# Designing an antibody against a Moraxella sulfurtransferase

A lone tryptophan marked the site, a patch of helices and loops on a sulfurtransferase from Moraxella. The binder was an antibody Fv, made of VH and VL domains. All structures and outcomes here came from computation, and none from experiment.

Target: MNHLPSLDDDGHLKNHNDWTPKIAQRLADTIGVTLESEHYQIIGEVRAFFETYHHSPSTRPLIKHLMARLPNLDISNQKLQKLFNTGLVARHVNRIAGLPKPPNCL

Starting design: VH: QVQLVQSGAEVKKPGASVKVSCKASGYTFTDYAIHWVRQAPGQGLEWMGYIGRNGDYIKYAQNFQDRVTMTRDTSISTAYMELSRLRSDDTAVYYCARRGDEGDELSLAYWGQGTTVTVSS VL: DIVMSQSPSSLSASVGDRVTITCKSSQSLYIKALKMNFLAWYQQKPGKSPKLLIYWADNLESGVPDRFSGSGSGTDFTLTISSLQPEDFATYYCQQVLNSYTFGQGTKLEIK

The two are predicted to dock like this:
């Protein structure tokens, strides 16, 4: 992983302050996702959640937060799975957002 | 070194379809989406849609949603845009484009040379 | 869809002039969570493909002369050329990249 800041053993950034849009795309490359506008909007709100509550959101708080903050994106678990090409939404969205692995997440 | 090379000019009659190709080189084709933008003579740029890196996520502009199909063939690093039920106001230059990778990730940093499509009776 | 309106539609200016082109969106392009505006500026010369100038509203694309700058936030954005050069004859487009990726109608800059 050329040009990535330090990652922890689970592949998440050790320091969330190292995050940039370029770093996000590099993390997304590992799961075959090209980030577009909707992805960056979602990532931004997940990072805002972390700044407010001082922990990464698990699946239910994640979806609730995104639905409230991004009503025009029609957020659902199914849409997030399609956008991020993953069945592990909370894990992969938090990783791409440069945040720690959420509690009780694989 | 990133290059997007498009197919040649086309002349079509109303009601026909056109399929424009965009061959990519100088990068790993499956790492990036391809966007399509058109420009009618003397007019501005009009975004048509994009096809995701794996072809599994596609977004069309509302105005084209029922007439446009975007595909890609990874074996030859080529993206395609097909516009059906052509009308005279579909006469335009059609561009493919790819996003940037140096901080400019939501902006179209690389463009094909354009394909002129003329629709006339 | 977000409507993008550019002003003026055309202008003429002399070499060395400071030129401003404005772009107004029907919705805010500022995402507070990212502290970023989802807007780009492009230059297009006759017969050529568009060229990216500015991304995230105020970041200069690599290889673009520093006489170009972008400013503004929310719904109101400005492209500035601080000292116009003969090669800056072109049409300029803003593009919102928040959703549906719409372009402004263009501003044609002619050099006197």
């Amino acid at each position: 992983m050329n040009h990535l800041p330090s990652l922890d053993d689970d592949g998440h950034l050790k320091n969330h302050n190292d995050w940039t849009p370029k770093i996000a795309q590099r993390l997304a490359d590992t799961i075959g996702v090209t980030l577009e506008s909707e992805h960056y909007q979602i990532i931004g709100e997940v990072r805002a959640f972390f700044e407010t509550y001082h922990h990464s959101p698990s699946t239910r708080p994640l979806i609730k937060h995104l639905m409230a903050r991004l009503p025009n994106l029609d957020i659902s678990n199914q849409k997030l799975q399609k956008l991020f090409n993953t069945g592990l939404v909370a894990r992969h969205v938090n990783r791409i957002a440069g945040l720690p692995k959420p509690p009780n997440c694989l | 070194q990133v290059q997007l090379v498009q197919s040649g000019a086309e002349v079509k009659k109303p009601g026909a379809s056109v399929k424009v190709s965009c061959k990519a080189s100088g990068y790993t084709f499956t790492d990036y989406a391809i966007h399509w933008v058109r420009q009618a003579p003397g007019q501005g740029l009009e975004w048509m849609g994009y096809i995701g890196r794996n072809g599994d996520y596609i977004k069309y502009a509302q105005n084209f949603q029922d007439r446009v199909t975007m595909t890609r063939d990874t074996s030859i690093s080529t993206a395609y845009m097909e516009l059906s039920r052509l009308r005279s106001d579909d006469t335009a230059v059609y561009y493919c484009a790819r996003r940037g990778d140096e901080g400019d990730e939501l902006s179209l940093a690389y463009w094909g040379q354009g394909t002129t499509v003329t629709v006339s009776s | 869809d977000i409507v993008m309106s550019q002003s003026p539609s055309s202008l003429s200016a002399s070499v060395g002039d400071r030129v401003t082109i404005t772009c107004k969106s029907s919705q805010s392009l500022y995402i507070k969570a990212l502290k970023m505006n989802f807007l780009a500026w492009y230059q297009q010369k006759p017969g050529k493909s568009p060229k990216l100038l500015i991304y995230w509203a105020d970041n200069l694309e690599s290889g673009v002369p520093d006489r170009f700058s972008g400013s503004g936030s929310g719904t109101d954005f400005t492209l500035t050329i601080s000292s116009l050069q003969p090669e800056d004859f072109a049409t300029y487009y803003c593009q919102q990249v928040l959703n549906s990726y719409t372009f402004g109608q263009g501003t044609k800059l002619e050099i006197k």

Antibody residues are labelled VH or VL and numbered sequentially along each chain; residues without a prefix belong to the target. Each trial was compared with the parent, the best design so far, and only predicted improvements were carried forward.

Trial 1. VH Glu102→Asp left predicted binding about the same. In CDR-H3, the glutamate had no stable partner, whereas the shorter aspartate formed a salt bridge with Lys22. Exposed ion pairs often add little, because water already solvates both charges.

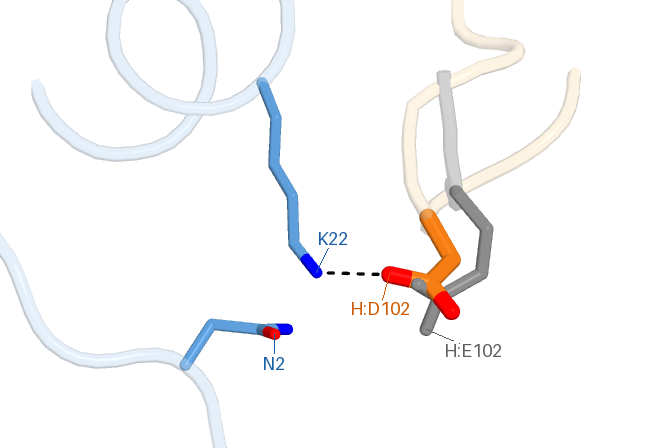
VH Glu102→Asp, with the old side chain in gray, the new in orange, and target Asn2 and Lys22 in blue. Throughout, dashed lines are the polar contacts of just the one model drawn; the text counts only contacts that most of the models share.

Trial 2. VH Tyr50→His/Arg99→Lys came out level in the prediction. The CDR-H2 histidine lay against Glu36, as the tyrosine had. In CDR-H3, lysine lost the arginine's hydrogen bond to Gln25 and only grazed the target, suggesting that this bond was dispensable.

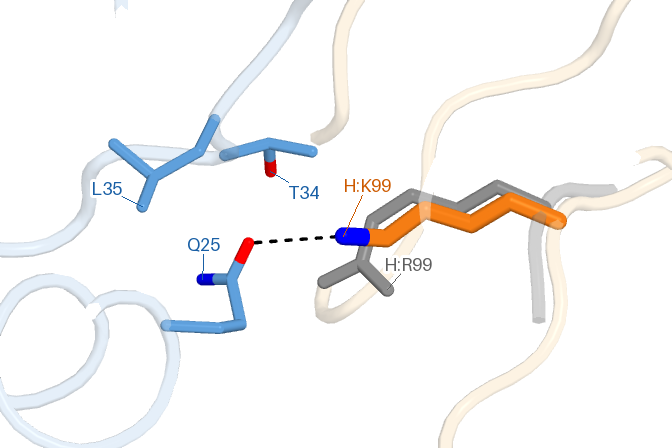
VH Arg99→Lys beside target Gln25, Thr34 and Leu35.

Trial 3. VH Leu106→Lys was predicted to impair binding severely. The CDR-H3 leucine had nestled against Glu36, Ser37 and Tyr40, but the variant could not be placed reliably on the target. Burying a charge there was probably too costly, even beside a glutamate.

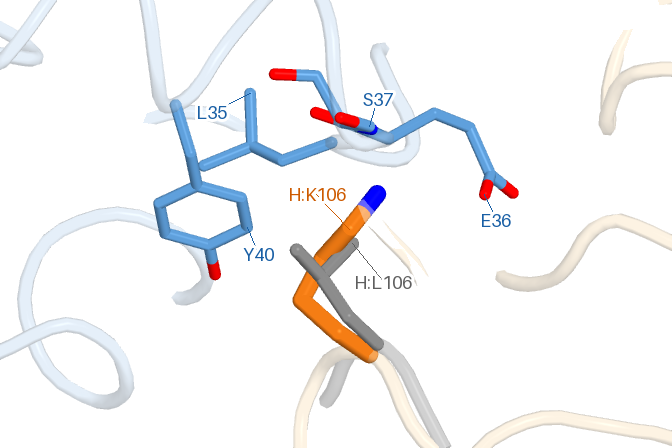
VH Leu106→Lys, overlaid on the parent's pose, with target Glu36, Ser37 and Tyr40.

Trial 4. VH Tyr57→Ile made little difference to the prediction. The CDR-H2 tyrosine had hydrogen-bonded to Glu38 and rested on Leu83, while isoleucine merely brushed Leu83. The contacts did not explain why this loss was tolerated.

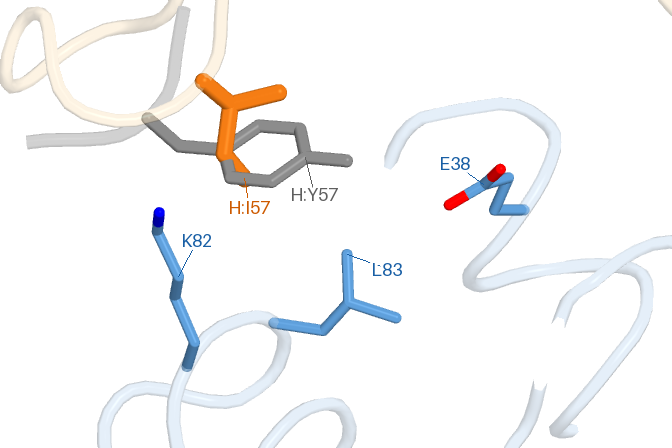
VH Tyr57→Ile near target Glu38, Lys82 and Leu83.

Trial 5. VL Leu34→Thr gave a poorer predicted binder. The CDR-L1 leucine had touched Trp19, the site's tryptophan, along with Tyr40 and Gly44. The smaller, more polar threonine kept only Trp19. New contacts elsewhere, with Arg47 and Ser37, apparently could not replace the lost hydrophobic packing.

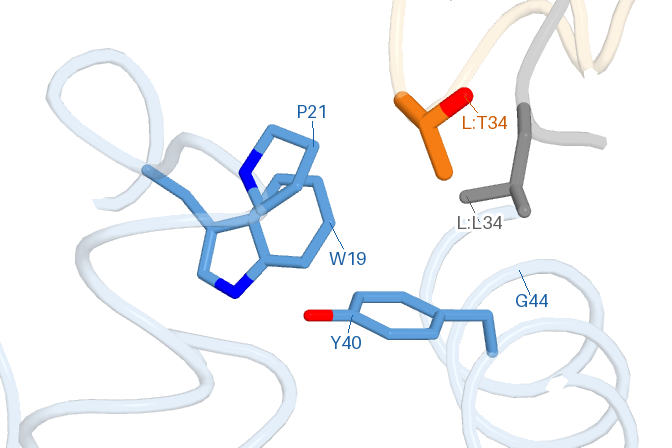
VL Leu34→Thr among target Trp19, Tyr40 and Gly44.

Trial 6. With VH Asp56→Tyr, expected binding was essentially unchanged. The CDR-H2 aspartate had skimmed Lys82 and Asn85, and the ring settled against Lys82. VL Tyr101 also gained packing with Ser37, but neither addition seemed to matter much.

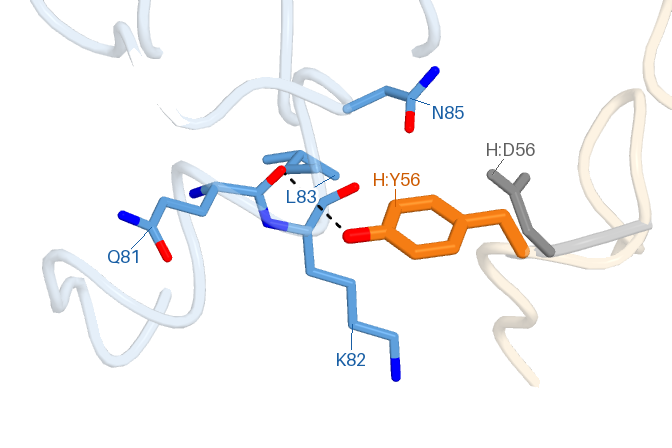
VH Asp56→Tyr beside target Lys82 and Asn85.

Trial 7. VL Ala33→Leu/Tyr101→Leu came out behind in the prediction. In CDR-L1, VL position 33 traded Gly44 and Glu45 for Arg47, Ala48 and Glu51, and neighbouring VL Leu34 lost Tyr40. In CDR-L3, removing the tyrosine erased hydrogen bonds to Glu36 and the Ser37 backbone, although VH His35 and VH Arg99 picked up Glu36. Either substitution could have been responsible.

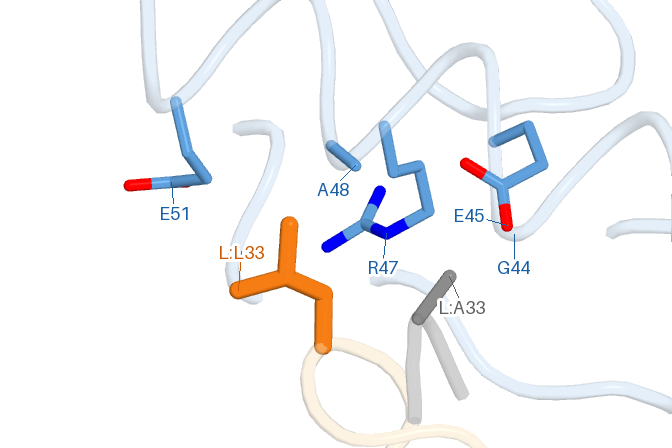
VL Ala33→Leu with target Gly44, Glu45, Arg47, Ala48 and Glu51.

Trial 8. VH Asn54→Gly roughly tied with the parent by the score. The CDR-H2 asparagine had scarcely reached Gly32, and glycine made no lasting contact, so there was probably little to lose.

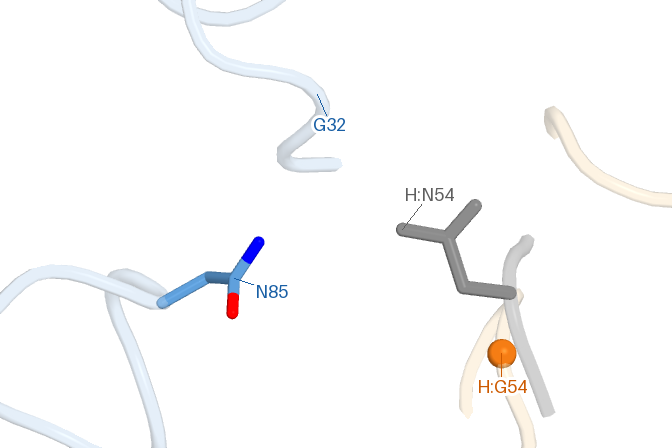
VH Asn54→Gly near target Gly32 and Asn85.

Trial 9. VH Asp104→Thr/Leu106→Ile was predicted to improve binding, and the variant became the parent. In CDR-H3, threonine met Pro21 and Lys22, where aspartate had lacked a steady partner, while isoleucine preserved the leucine's contacts with Glu36, Ser37 and Tyr40. Elsewhere, hydrogen bonds formed to Glu38 and the Leu35 backbone, and VH Arg53 let go of Thr34. Removing a charge or reshaping the hydrophobic side chain might have helped; neither was tested alone.

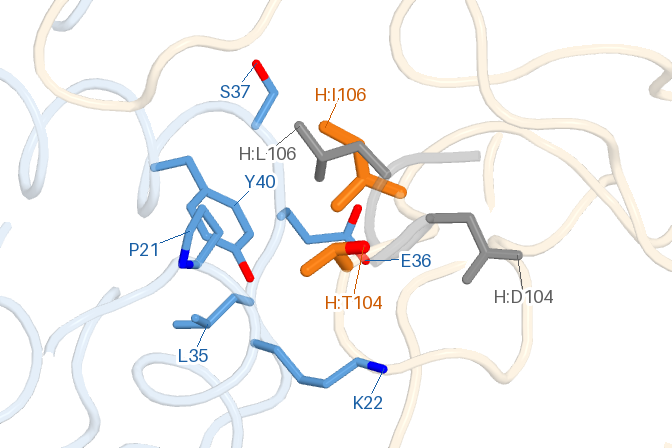
VH Asp104→Thr/Leu106→Ile with target Pro21, Lys22, Glu36, Ser37 and Tyr40.

Trial 10. VL Asn99→Tyr produced a better predicted binder and was kept. The CDR-L3 asparagine had touched Asn72; tyrosine instead lay against Gln41, plausibly covering that helix with its broad ring. VH His35 and VH Arg99 gained hydrogen bonds to Glu36 and Gln25, respectively, while VH Thr104 lost its packing and VH Tyr50 its bond to Glu38.

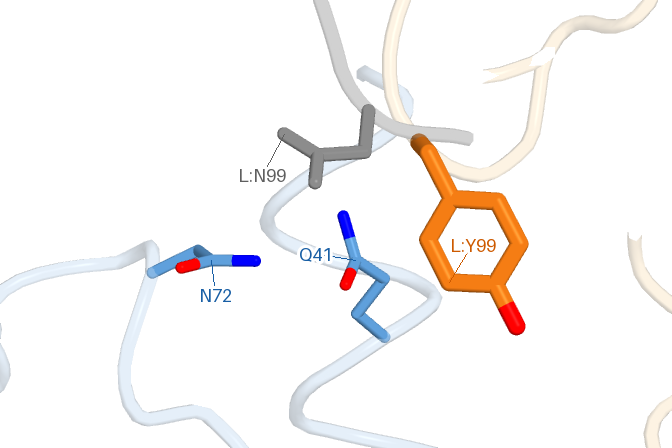
VL Asn99→Tyr with target Gln41 and Asn72.

Trial 11. VH Gly103→Lys/VL Leu98→Ser was inferior by the score. The CDR-H3 glycine's backbone hydrogen bond with Lys22 gave way to contact with Gln25 and a salt bridge to Asp29. In CDR-L3, serine exchanged the leucine's packing against Gln41 for extra hydrogen bonds. The new polar contacts perhaps failed to repay their desolvation, but the two effects could not be separated.

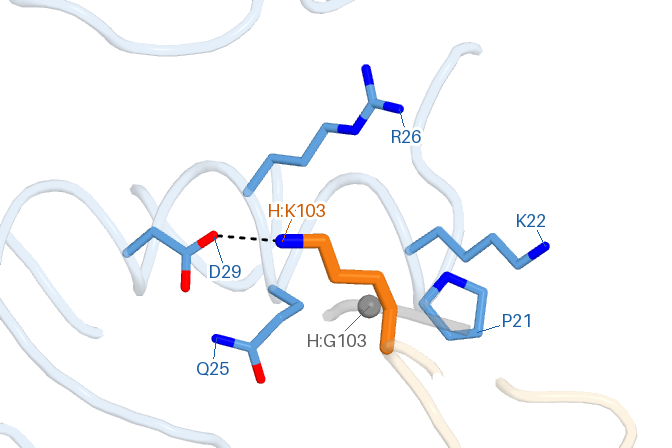
VH Gly103→Lys near target Lys22, Gln25 and Asp29.

Trial 12. The VL Ala33→Lys variant was expected to be a weaker binder. Alanine had sat against Arg47 and Ala48; lysine touched Ala48 and Glu51 and hydrogen-bonded to Arg47 through its backbone, without forming a salt bridge. This suggested that the helix face preferred a small residue, consistent with trial 7.

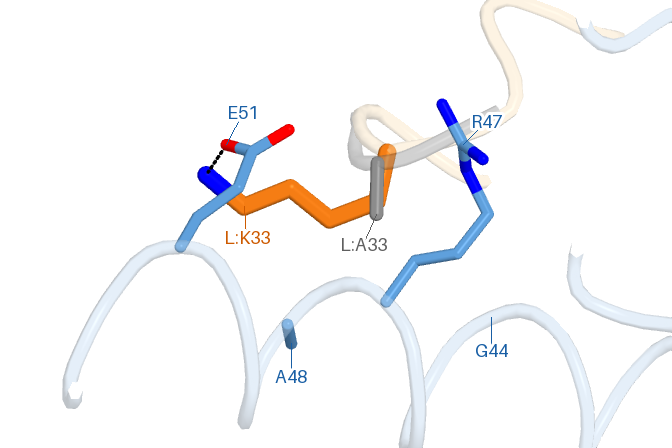
VL Ala33→Lys beside target Arg47, Ala48 and Glu51.

Trial 13. VL Met36→Trp came out far behind in the prediction. The CDR-L1 methionine had fitted among Trp19, Pro21 and Tyr40, whereas its replacement reached only Pro21. A flexible chain could probably follow this hydrophobic surface in a way that a rigid indole could not.

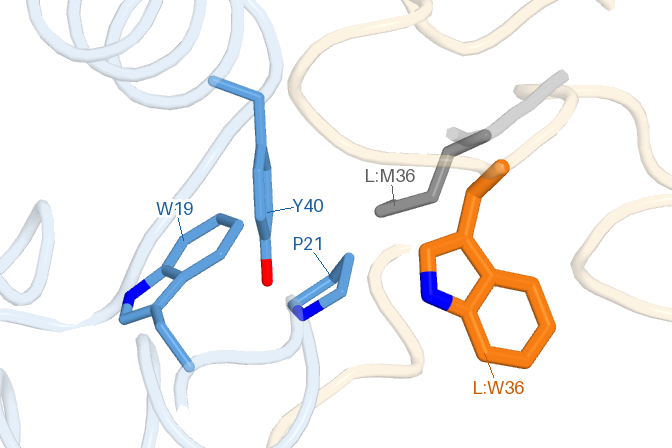
VL Met36→Trp among target Trp19, Pro21 and Tyr40.

Trial 14. VH Ala33→Asn came out ahead in the prediction and was carried forward. The CDR-H1 alanine had hardly reached Glu36. Asparagine hydrogen-bonded to it and leaned on Thr34, so a short donor seemed well matched to the carboxylate. Packing also appeared at Glu38, Gln25 and Pro21, though VH Arg99 lost its bond to the Leu35 backbone.

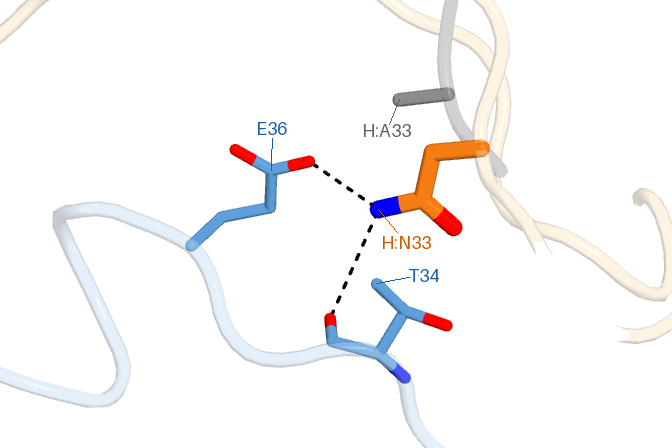
VH Ala33→Asn with target Thr34 and Glu36.

Trial 15. VH Asn33→Gln/Arg99→Thr yielded a much poorer predicted binder. The parent's two residues had engaged Gln25, Thr34 and Glu36, but no trustworthy arrangement emerged for the variant. A longer amide may have overshot Glu36, or threonine may have left a gap that arginine and lysine could fill.

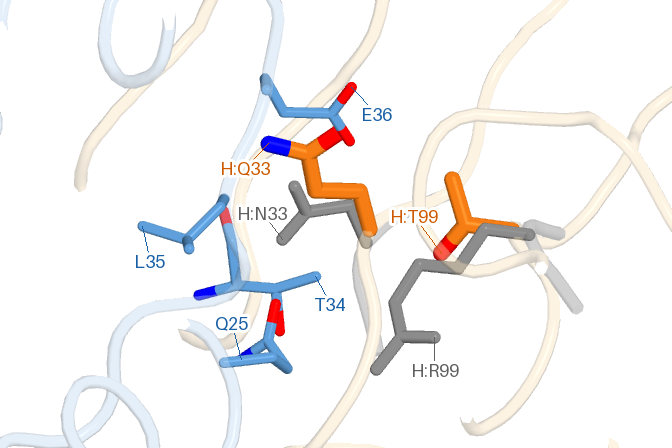
VH Asn33→Gln/Arg99→Thr, overlaid on the parent's pose, with target Gln25, Thr34 and Glu36.

Trial 16. VL Leu98→Trp was predicted to impair binding. Like leucine, tryptophan touched Gln41 and hydrogen-bonded to it through the backbone. However, VL Tyr99 lost Gln41, VL Leu34 lost Arg47 and VL Trp56 lost Pro21. Despite some new CDR-L1 contacts, the added bulk seemed to unsettle the surrounding interface.

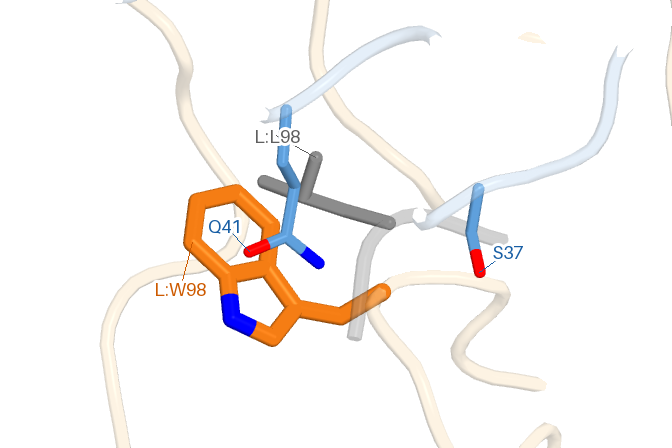
VL Leu98→Trp beside target Ser37 and Gln41.

The best design came from trial 14 and combined VH Ala33→Asn/Asp104→Thr/Leu106→Ile with VL Asn99→Tyr. It was expected to be a far stronger binder than the starting design, and its interface was modelled with confidence.

Final design: VH: QVQLVQSGAEVKKPGASVKVSCKASGYTFTDYNIHWVRQAPGQGLEWMGYIGRNGDYIKYAQNFQDRVTMTRDTSISTAYMELSRLRSDDTAVYYCARRGDEGTEISLAYWGQGTTVTVSS VL: DIVMSQSPSSLSASVGDRVTITCKSSQSLYIKALKMNFLAWYQQKPGKSPKLLIYWADNLESGVPDRFSGSGSGTDFTLTISSLQPEDFATYYCQQVLYSYTFGQGTKLEIK

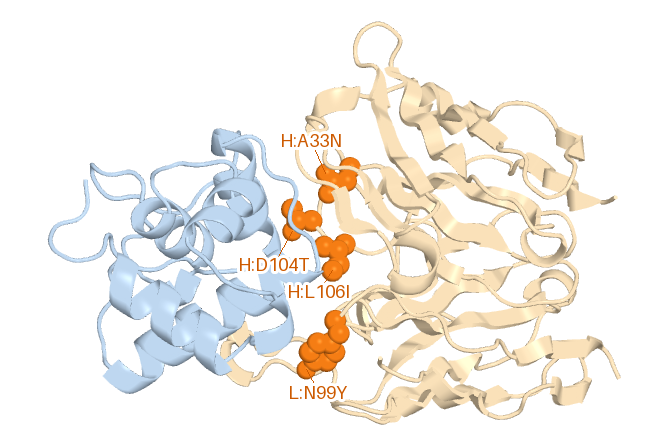
The final complex, with the target in pale blue, the binder in pale orange and the substituted side chains as orange spheres.

Overall, the predictions favored hydrogen-bond donors around Glu36, supplied by VH Asn33, VH His35 and VL Tyr101, with a branched hydrophobic residue beside them at VH position 106. They also favored aliphatic side chains, VL Leu34 and VL Met36, over the patch around Trp19, a small residue at VL position 33, and VL Leu98 and VL Tyr99 against Gln41. A long basic residue at VH position 99 looked safest, although it was never varied alone. VH positions 54, 56, 57 and 102 tolerated the changes tried. The predictions disfavored lysine at VH position 106 or VL position 33, a small polar residue at VL position 34, and tryptophan's bulk at VL positions 36 and 98.